# Editing a minibinder against Filimonas FlgN

Target, the FlgN protein from Filimonas (possibly one domain of it): MGSLLSIDVDQLQQESDRWKKKLELLLLENAVLKNRLAEVVNASHATVPFLETAEEYQNRFMQKDDIINLMRQDITEFDKLLAQSLHHNKDMMRAIVQRQRRLRKELSLLESTFKNLKGQFNQLL

Starting design, an 84-residue minibinder: MPAELTESEIKKILEYAAKRLGVSEDEANEVLREVIESGEGDLQTAMPKMARLFRELNPGLSIIEIMEALIEAQERFIDEEEEE

Folding the sequences together gives this model.
């Protein structure tokens, strides 16, 4: 405990790299869900209640894309902070640590809500 | 103003989201001003911008919480328009 060093920039960068890969995978999964929805709609199931439900899922998938892309922008900003960090002062390191903690929580929440959306959609099919 | 959303409609969405997030009316009005000045009237493209603006004014809020509040506000606005 008393010999702990400040957070290693390499560890922060490795976590950022993992976040980017996870978000890229979520975008791909969401694209698969949108394609599956389009296929189901095109299969000649044209009842009004079904089309209304399909529209709701389309909107929810598009909203997930928006959230994922906003988080990708936040991670890009985080990477810029890390790149500027070759000569970190104490205030810069505090801001970086606070940003990392927020992004970690947000990614965990996104994964949970996306898993729920995917599960609901799969049960509907 | 694009024909899809009016300033009043955007204001209602922002007011609901601000109340849900515990953000002041002054901050919600600042986000409204920025959205109107940008000319963004399409809700699908305005929502991410509104979310970033709320976050810039309130750095402690999660971008996901902000988006969820805006989505809820959009859904409530739609429900009010469909009342019969």
């Amino acid at each position: 405990m008393g010999s702990l060093l400040s957070i290693d920039v390499d560890q922060l960068q490795q976590e950022s790299d993992r976040w980017k890969k996870k978000l890229e995978l979520l975008l791909l999964e969401n694209a698969v869900l949108k394609n599956r929805l389009a296929e189901v709609v095109n299969a000649s199931h044209a009842t009004v209640p079904f089309l209304e439900t399909a529209e709701e899922y389309q909107n929810r998938f598009m909203q997930k894309d928006d959230i994922i892309n906003l988080m990708r922008q936040d991670i890009t900003e985080f990477d810029k902070l890390l790149a500027q960090s070759l000569h970190h002062n104490k205030d810069m390191m505090r801001a970086i640590v606070q940003r990392q903690r927020r992004l970690r929580k947000e990614l965990s929440l996104l994964e949970s809500t996306f898993k729920n959306l995917k599960g609901q959609f799969n049960q509907l099919l | 103003m694009p024909a899809e959303l009016t300033e009043s409609e955007i204001k209602k969405i922002l007011e609901y989201a601000a109340k849900r997030l515990g953000v002041s009316e002054d901050e919600a009005n600042e986000v409204l001003r920025e959205v109107i000045e940008s000319g963004e009237g399409d809700l699908q493209t305005a929502m991410p911008k509104m979310a970033r603006l709320f976050r810039e004014l309130n750095p402690g809020l999660s971008i996901i919480e902000i988006m969820e509040a805006l989505i809820e506000a959009q859904e409530r606005f739609i429900d009010e328009e469909e009342e019969e």

The site lies on target helices, where hydrophobic I67, L70, M71, L109 and L110 sit among polar Q63 and charged D66, D74, R102 and E106. The binder meets it with helix 3, helix 4 and the loop between them. All edits are to the binder. Every structure, gain, loss and neutral effect described here is computed rather than measured.

## 1. Positions 44, 48 and 67

Does the variant with Q to H at position 44, P to K at 48 and M to Y at 67 enhance binding?

Result: No, it reduces predicted binding. In the starting binder, Q44 and P48 of helix 3 face target D66, while M67 of helix 4 rests on target I67 and L70. The variant cannot be placed reliably, so its contacts offer no explanation. The starting design remains the current lead.

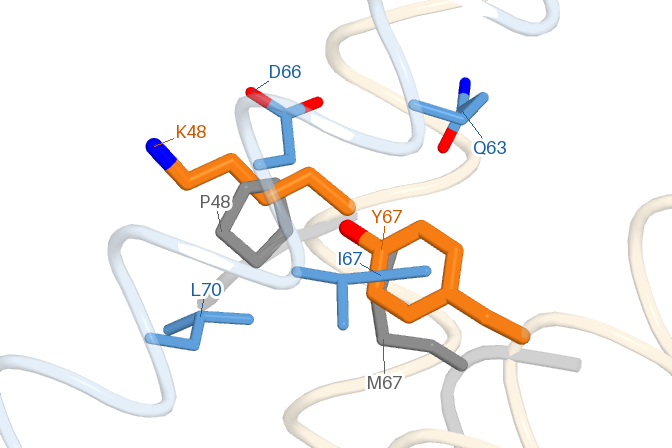
Binder edits M to Y at 67 and P to K at 48 (old side chains gray, new orange) appear with target Q63, D66, I67 and L70 (blue). Dashes in these pictures mark polar contacts in a single prediction; some don't hold up in repeat predictions, and the text doesn't count them.

## 2. Positions 63, 64 and 68

Would I to Y at position 63, I to M at 64 and E to W at 68 tighten or loosen the grip on the target?

Result: Loosen it greatly, by prediction. On the current lead's helix 4, I63 touches target L70, I64 nestles among target I67, M71, E106, L109 and L110, and E68 grazes target K64. Added bulk may crowd this face, but the variant's placement is uncertain.

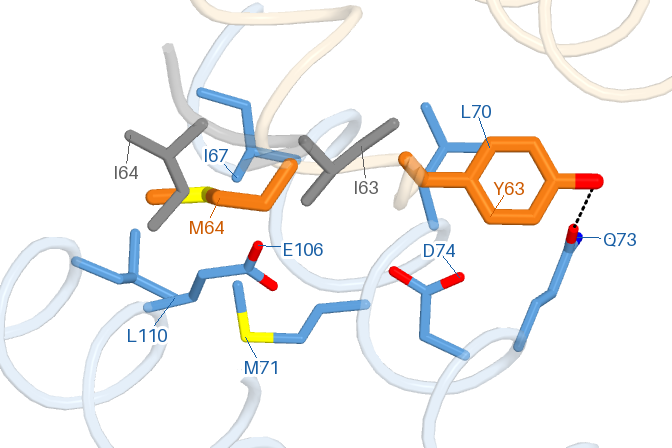
Binder edits I to M at 64 and I to Y at 63 appear with target I67, L70 and M71.

## 3. Positions 52, 64 and 68

Would the variant with R to K at position 52, I to L at 64 and E to V at 68 bind less well than the current lead?

Result: Yes, it is expected to bind far less well. Binder R52, on helix 3, lies against target L70. Lysine keeps its charge, and leucine keeps position 64 hydrophobic, yet no dependable complex emerges. Side-chain shape may matter, as may the charge removed at 68.

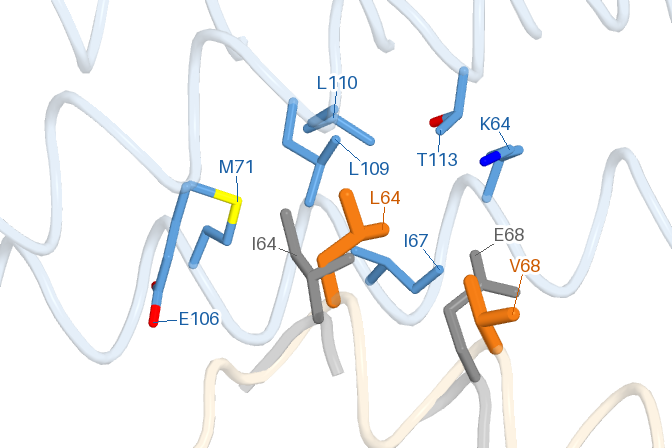
Binder edits I to L at 64 and E to V at 68 appear with target K64, I67 and L109.

## 4. Positions 61, 64 and 67

Do L to I at position 61, I to L at 64 and M to I at 67 damage binding?

Result: They do; modelled binding suffers badly. The binder's loop residue L61 only brushes target R102 and E106, whereas its I64 and M67 cover the hydrophobic patch. All the replacements are oily too, suggesting that hydrophobicity alone is insufficient, though the new contacts are unresolved.

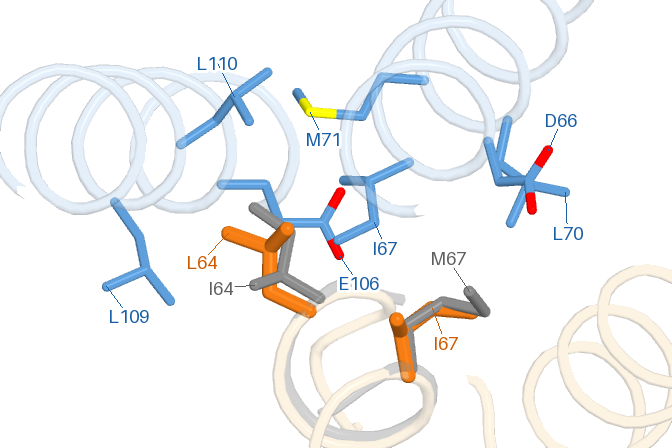
Binder edits I to L at 64 and M to I at 67 are overlaid on the earlier pose, with target I67, L70 and M71.

## 5. Positions 48, 63 and 71

Would the variant with P to L at position 48, I to V at 63 and I to E at 71 bind weaker than the current lead, or stronger?

Result: Much weaker, the prediction says. Binder P48, I63 and I71 lean on target D66, L70 and Q63, respectively. Valine shortens one contacting side chain and glutamate charges another. Either might hurt, as might the leucine, but there is no trustworthy structure to consult.

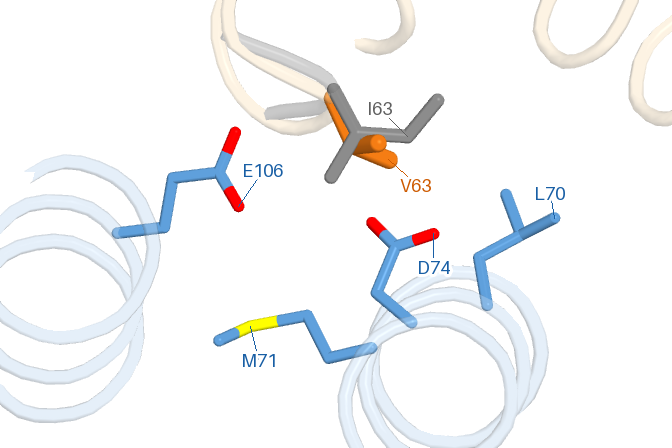
Binder edit I to V at 63 is overlaid on the earlier pose, with target L70, M71, D74 and E106.

## 6. Position 64

Does I to Y at position 64 enhance binding?

Result: No, computed binding falls. Binder I64 fits against the patch around target M71 and L109, and with tyrosine there the binder finds no convincing position. The larger ring and its hydroxyl may be hard to accommodate alongside the present neighbors.

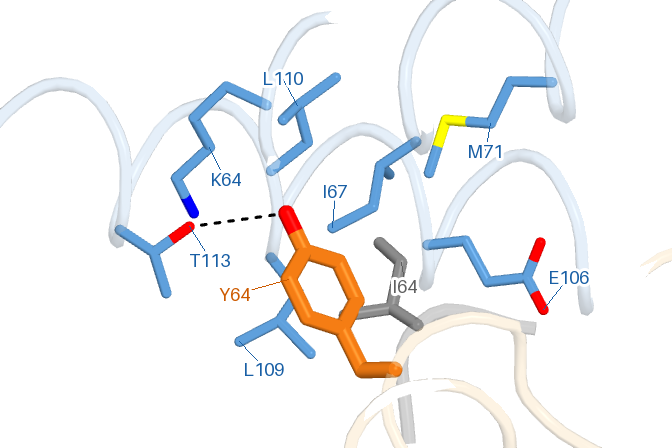
Binder edit I to Y at 64 appears with target I67, M71, E106 and L109.

## 7. Positions 27, 44 and 67

Would E to S at position 27, Q to R at 44 and M to Y at 67 tighten or loosen the grip?

Result: Tighten it, as modelled. Where binder Q44 hardly reached the target, R44 meets target M62 and forms a salt bridge with D66. Binder Y67 keeps methionine's contacts with target I67 and L70, reaches Q63 and hydrogen-bonds to D66. Position 27, on helix 2, makes no lasting contact.

Pairing the target's acid with a positive charge and a hydroxyl plausibly helps. However, Y67 also appeared in variant 1, so its companions seem to matter. All three edits carry forward.

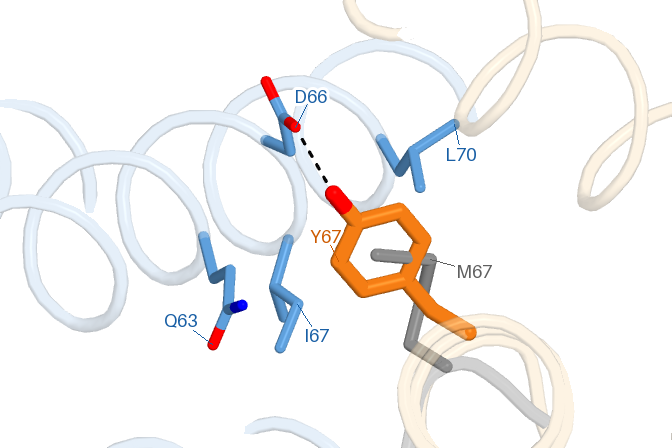
Binder edit M to Y at 67 appears with target Q63, D66, I67 and L70.

## 8. Positions 48, 62 and 71

Would the variant with P to A at position 48, S to N at 62 and I to V at 71 bind less well than the current lead?

Result: Yes, less well by prediction. Binder A48 gives up proline's contact with target D66. In the loop, N62 still touches target E106 but lacks serine's hydrogen bond, while binder V71 stays against target Q63. The losses may outweigh a new salt bridge from binder R52 to target D74.

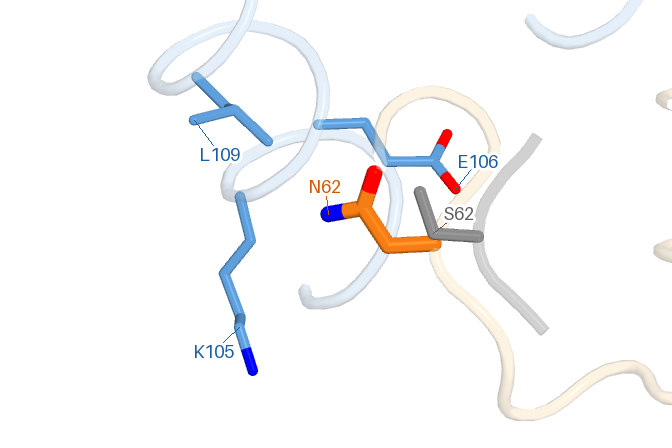
Binder edit S to N at 62 appears with target K105, E106 and L109.

## 9. Positions 48, 55 and 68

Do P to T at position 48, R to L at 55 and E to L at 68 damage binding?

Result: They do; predicted binding drops sharply. Binder R55, on helix 3, pairs with target D74 despite lying near the positive target R102. Leucine cannot form that salt bridge, a plausible cost, although the variant's placement is unclear and the other edits may contribute.

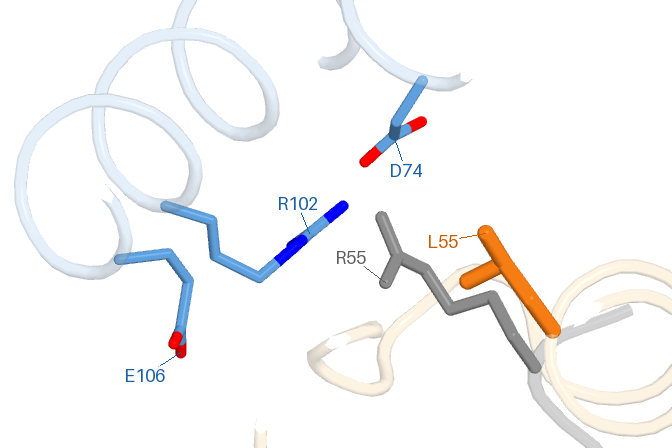
Binder edit R to L at 55 appears with target D74, R102 and E106.

## 10. Position 47

Would the variant with M to I at position 47 bind weaker than the current lead, or stronger?

Result: Stronger, the prediction suggests. Neither side chain at this helix 3 position touches the target consistently, so contacts do not explain the gain. Isoleucine might adjust the binder's own packing. The edit joins the current lead.

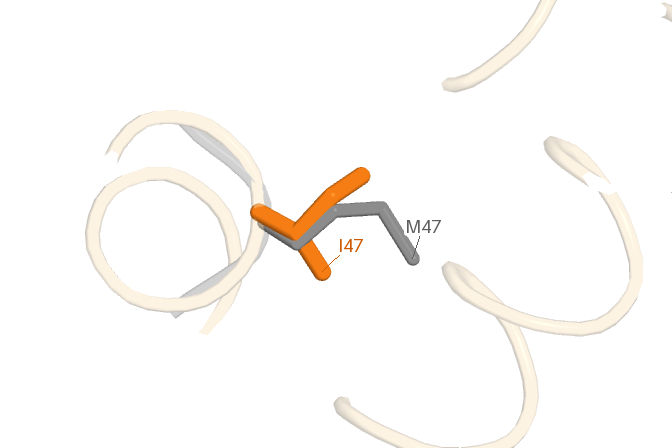
Binder edit M to I at 47 appears with no target residue near enough to draw.

## 11. Positions 61, 67 and 75

Does the variant with L to M at position 61, Y to W at 67 and E to Y at 75 enhance binding?

Result: No, it greatly reduces computed binding. Binder W67 still touches target Q63, D66 and I67, but loses tyrosine's hydrogen bond to D66 and its contact with L70. Binder P48 also leaves target D66, and binder M61 remains peripheral. New hydrogen bonds from binder Q74 and Y75 to target Q63 apparently cannot compensate.

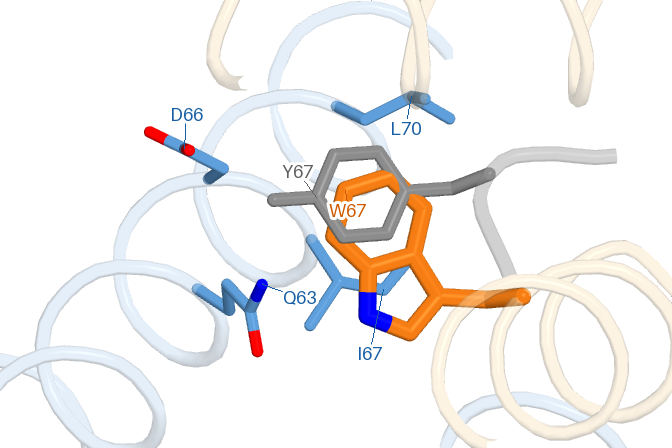
Binder edit Y to W at 67 appears with target Q63, D66, I67 and L70.

## 12. Positions 44, 55 and 64

Would R to W at position 44, R to Y at 55 and I to R at 64 tighten or loosen the grip?

Result: Loosen it severely, by prediction. The edits replace the binder arginines that meet target M62 and D74, and put a charge where binder I64 met a largely oily surface. Burying charge is usually costly, but without a credible complex this cause remains conjecture.

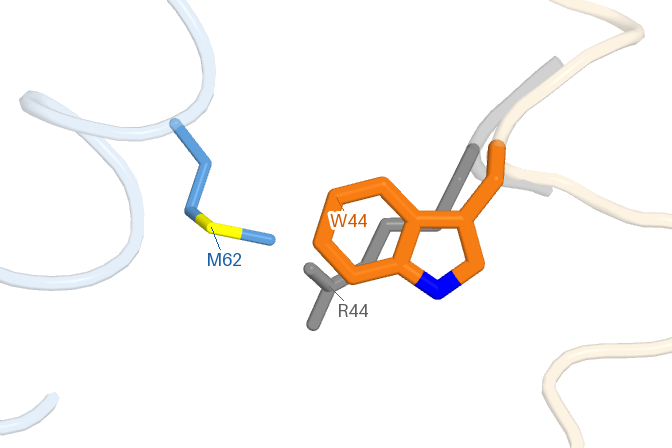
Binder edit R to W at 44 is overlaid on the earlier pose, with target M62.

## 13. Positions 55, 60 and 63

Would the variant with R to Q at position 55, G to A at 60 and I to F at 63 bind less well than the current lead?

Result: Yes, far less well, as modelled. Binder Q55 loses the salt bridge to target D74, although binder R52 picks one up. In the loop, A60 loses glycine's faint contact with target R102. Binder F63 reaches target I67 as well as L70, while binder P48 and Y67 slip off target D66 and Q63, respectively. The lost charge or a shifted fit could be responsible.

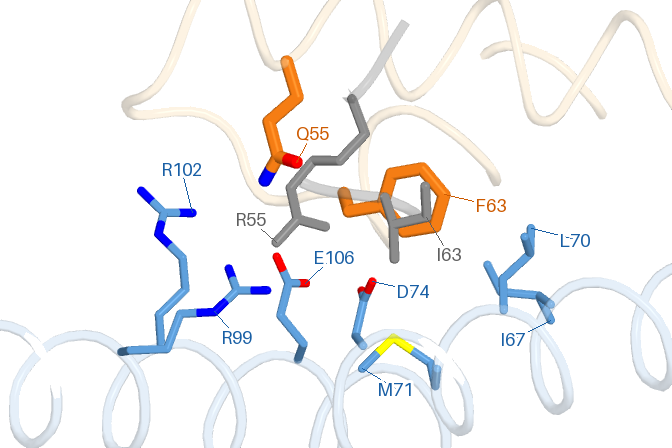
Binder edits I to F at 63 and R to Q at 55 appear with target I67, L70, D74 and E106.

## 14. Position 48

Does P to V at position 48 damage binding?

Result: It doesn't; predicted binding is about the same. Binder V48 keeps the contact with target D66 and, along with binder A51 and R52, gains contact with target L70. The extra packing brings no evident benefit, and the current lead keeps proline.

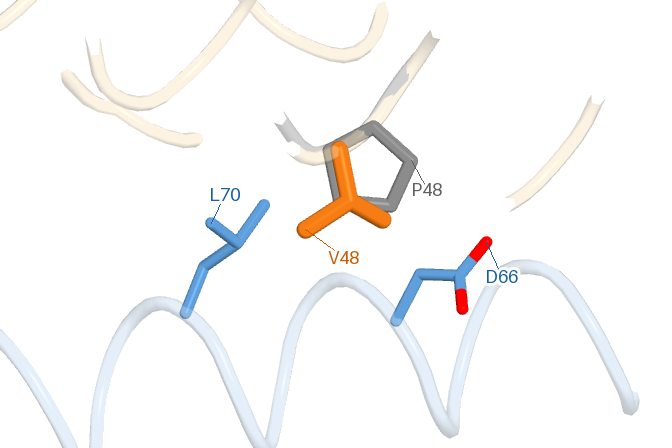
Binder edit P to V at 48 appears with target D66 and L70.

## 15. Positions 48, 63 and 64

Would the variant with P to V at position 48, I to S at 63 and I to Y at 64 bind weaker than the current lead, or stronger?

Result: Stronger, by prediction. Binder S63 stays against target L70 but trades a backbone hydrogen bond to target E106 for backbone and side-chain bonds to D74. Binder Y64 keeps isoleucine's contacts with target I67, M71, E106 and L109, and binder E65 gains a salt bridge to target R102.

Binder V48, still against target D66, was neutral alone, and Y64 alone hurt the starting design. A small serine next door may make room for the ring, though the edits adopted earlier could also matter. All three edits carry forward.

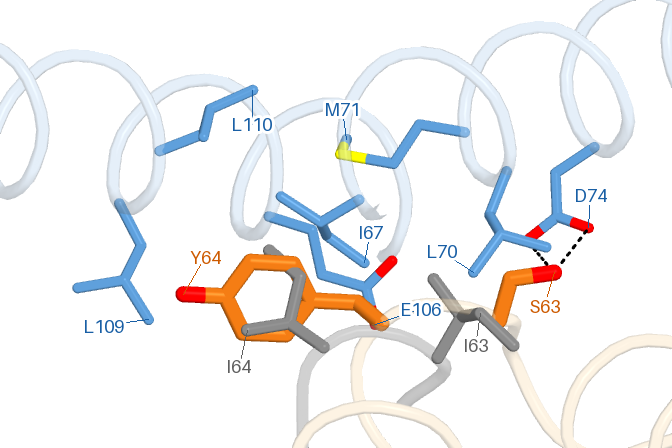
Binder edits I to Y at 64 and I to S at 63 appear with target L70, M71, D74 and E106.

## 16. Positions 55, 62 and 67

Does the variant with R to Q at position 55, S to E at 62 and Y to H at 67 enhance binding?

Result: No, expected binding falls steeply. In the current lead, R55 pairs with target D74 and E77, while S62 and Y67 hydrogen-bond to target E106 and D66, respectively. Glutamine removes a charge, glutamate may repel target E106, and histidine has less reach than tyrosine. With the variant's placement uncertain, these are only possible causes.

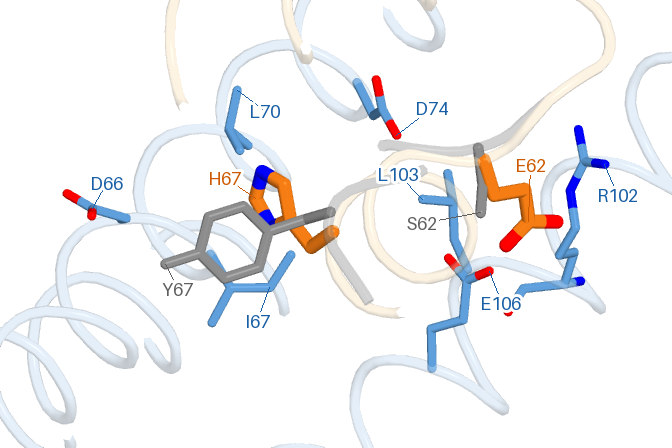
Binder edits Y to H at 67 and S to E at 62 are overlaid on the earlier pose, with target D66, L70 and E106.

## The final design

Variant 15 is the overall best, predicted to bind far better than the start. It carries S27, R44, I47, V48, S63, Y64 and Y67.

Final sequence: MPAELTESEIKKILEYAAKRLGVSEDSANEVLREVIESGEGDLRTAIVKMARLFRELNPGLSSYEIYEALIEAQERFIDEEEEE

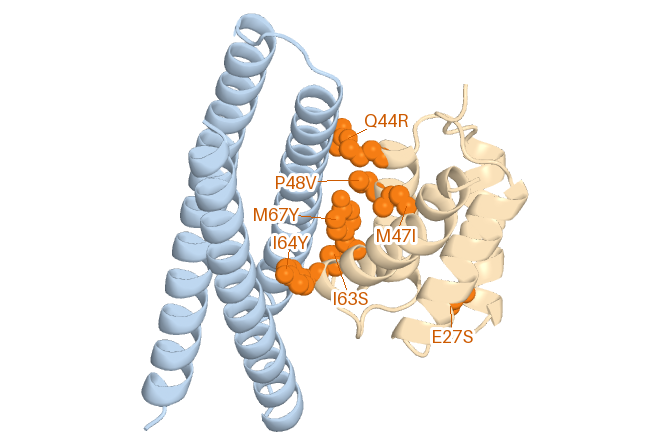
The final complex shows the target in pale blue and the binder in pale orange, with side chains changed from the start as orange spheres.

## What does this target want from a binder?

The predictions favor covering target I67, L70, M71 and L109 while giving the surrounding acids polar partners. Tyrosine at binder position 67 does both, sharing target D66 with binder R44. Position 64 suits isoleucine, or tyrosine in the final setting beside a small S63 that bonds to target D74. The favored design also has R55 facing target D74 and E77, S62 bonded to target E106, and E65 paired with target R102. Binder position 48 accepts proline or valine, and isoleucine is preferred to methionine at 47.

The predictions disfavor variants that remove binder R55, replace S62, put a charge at 64, place an aromatic ring at 63, or exchange Y67 for tryptophan or histidine. Each of these warnings comes from combined edits, so none is established on its own.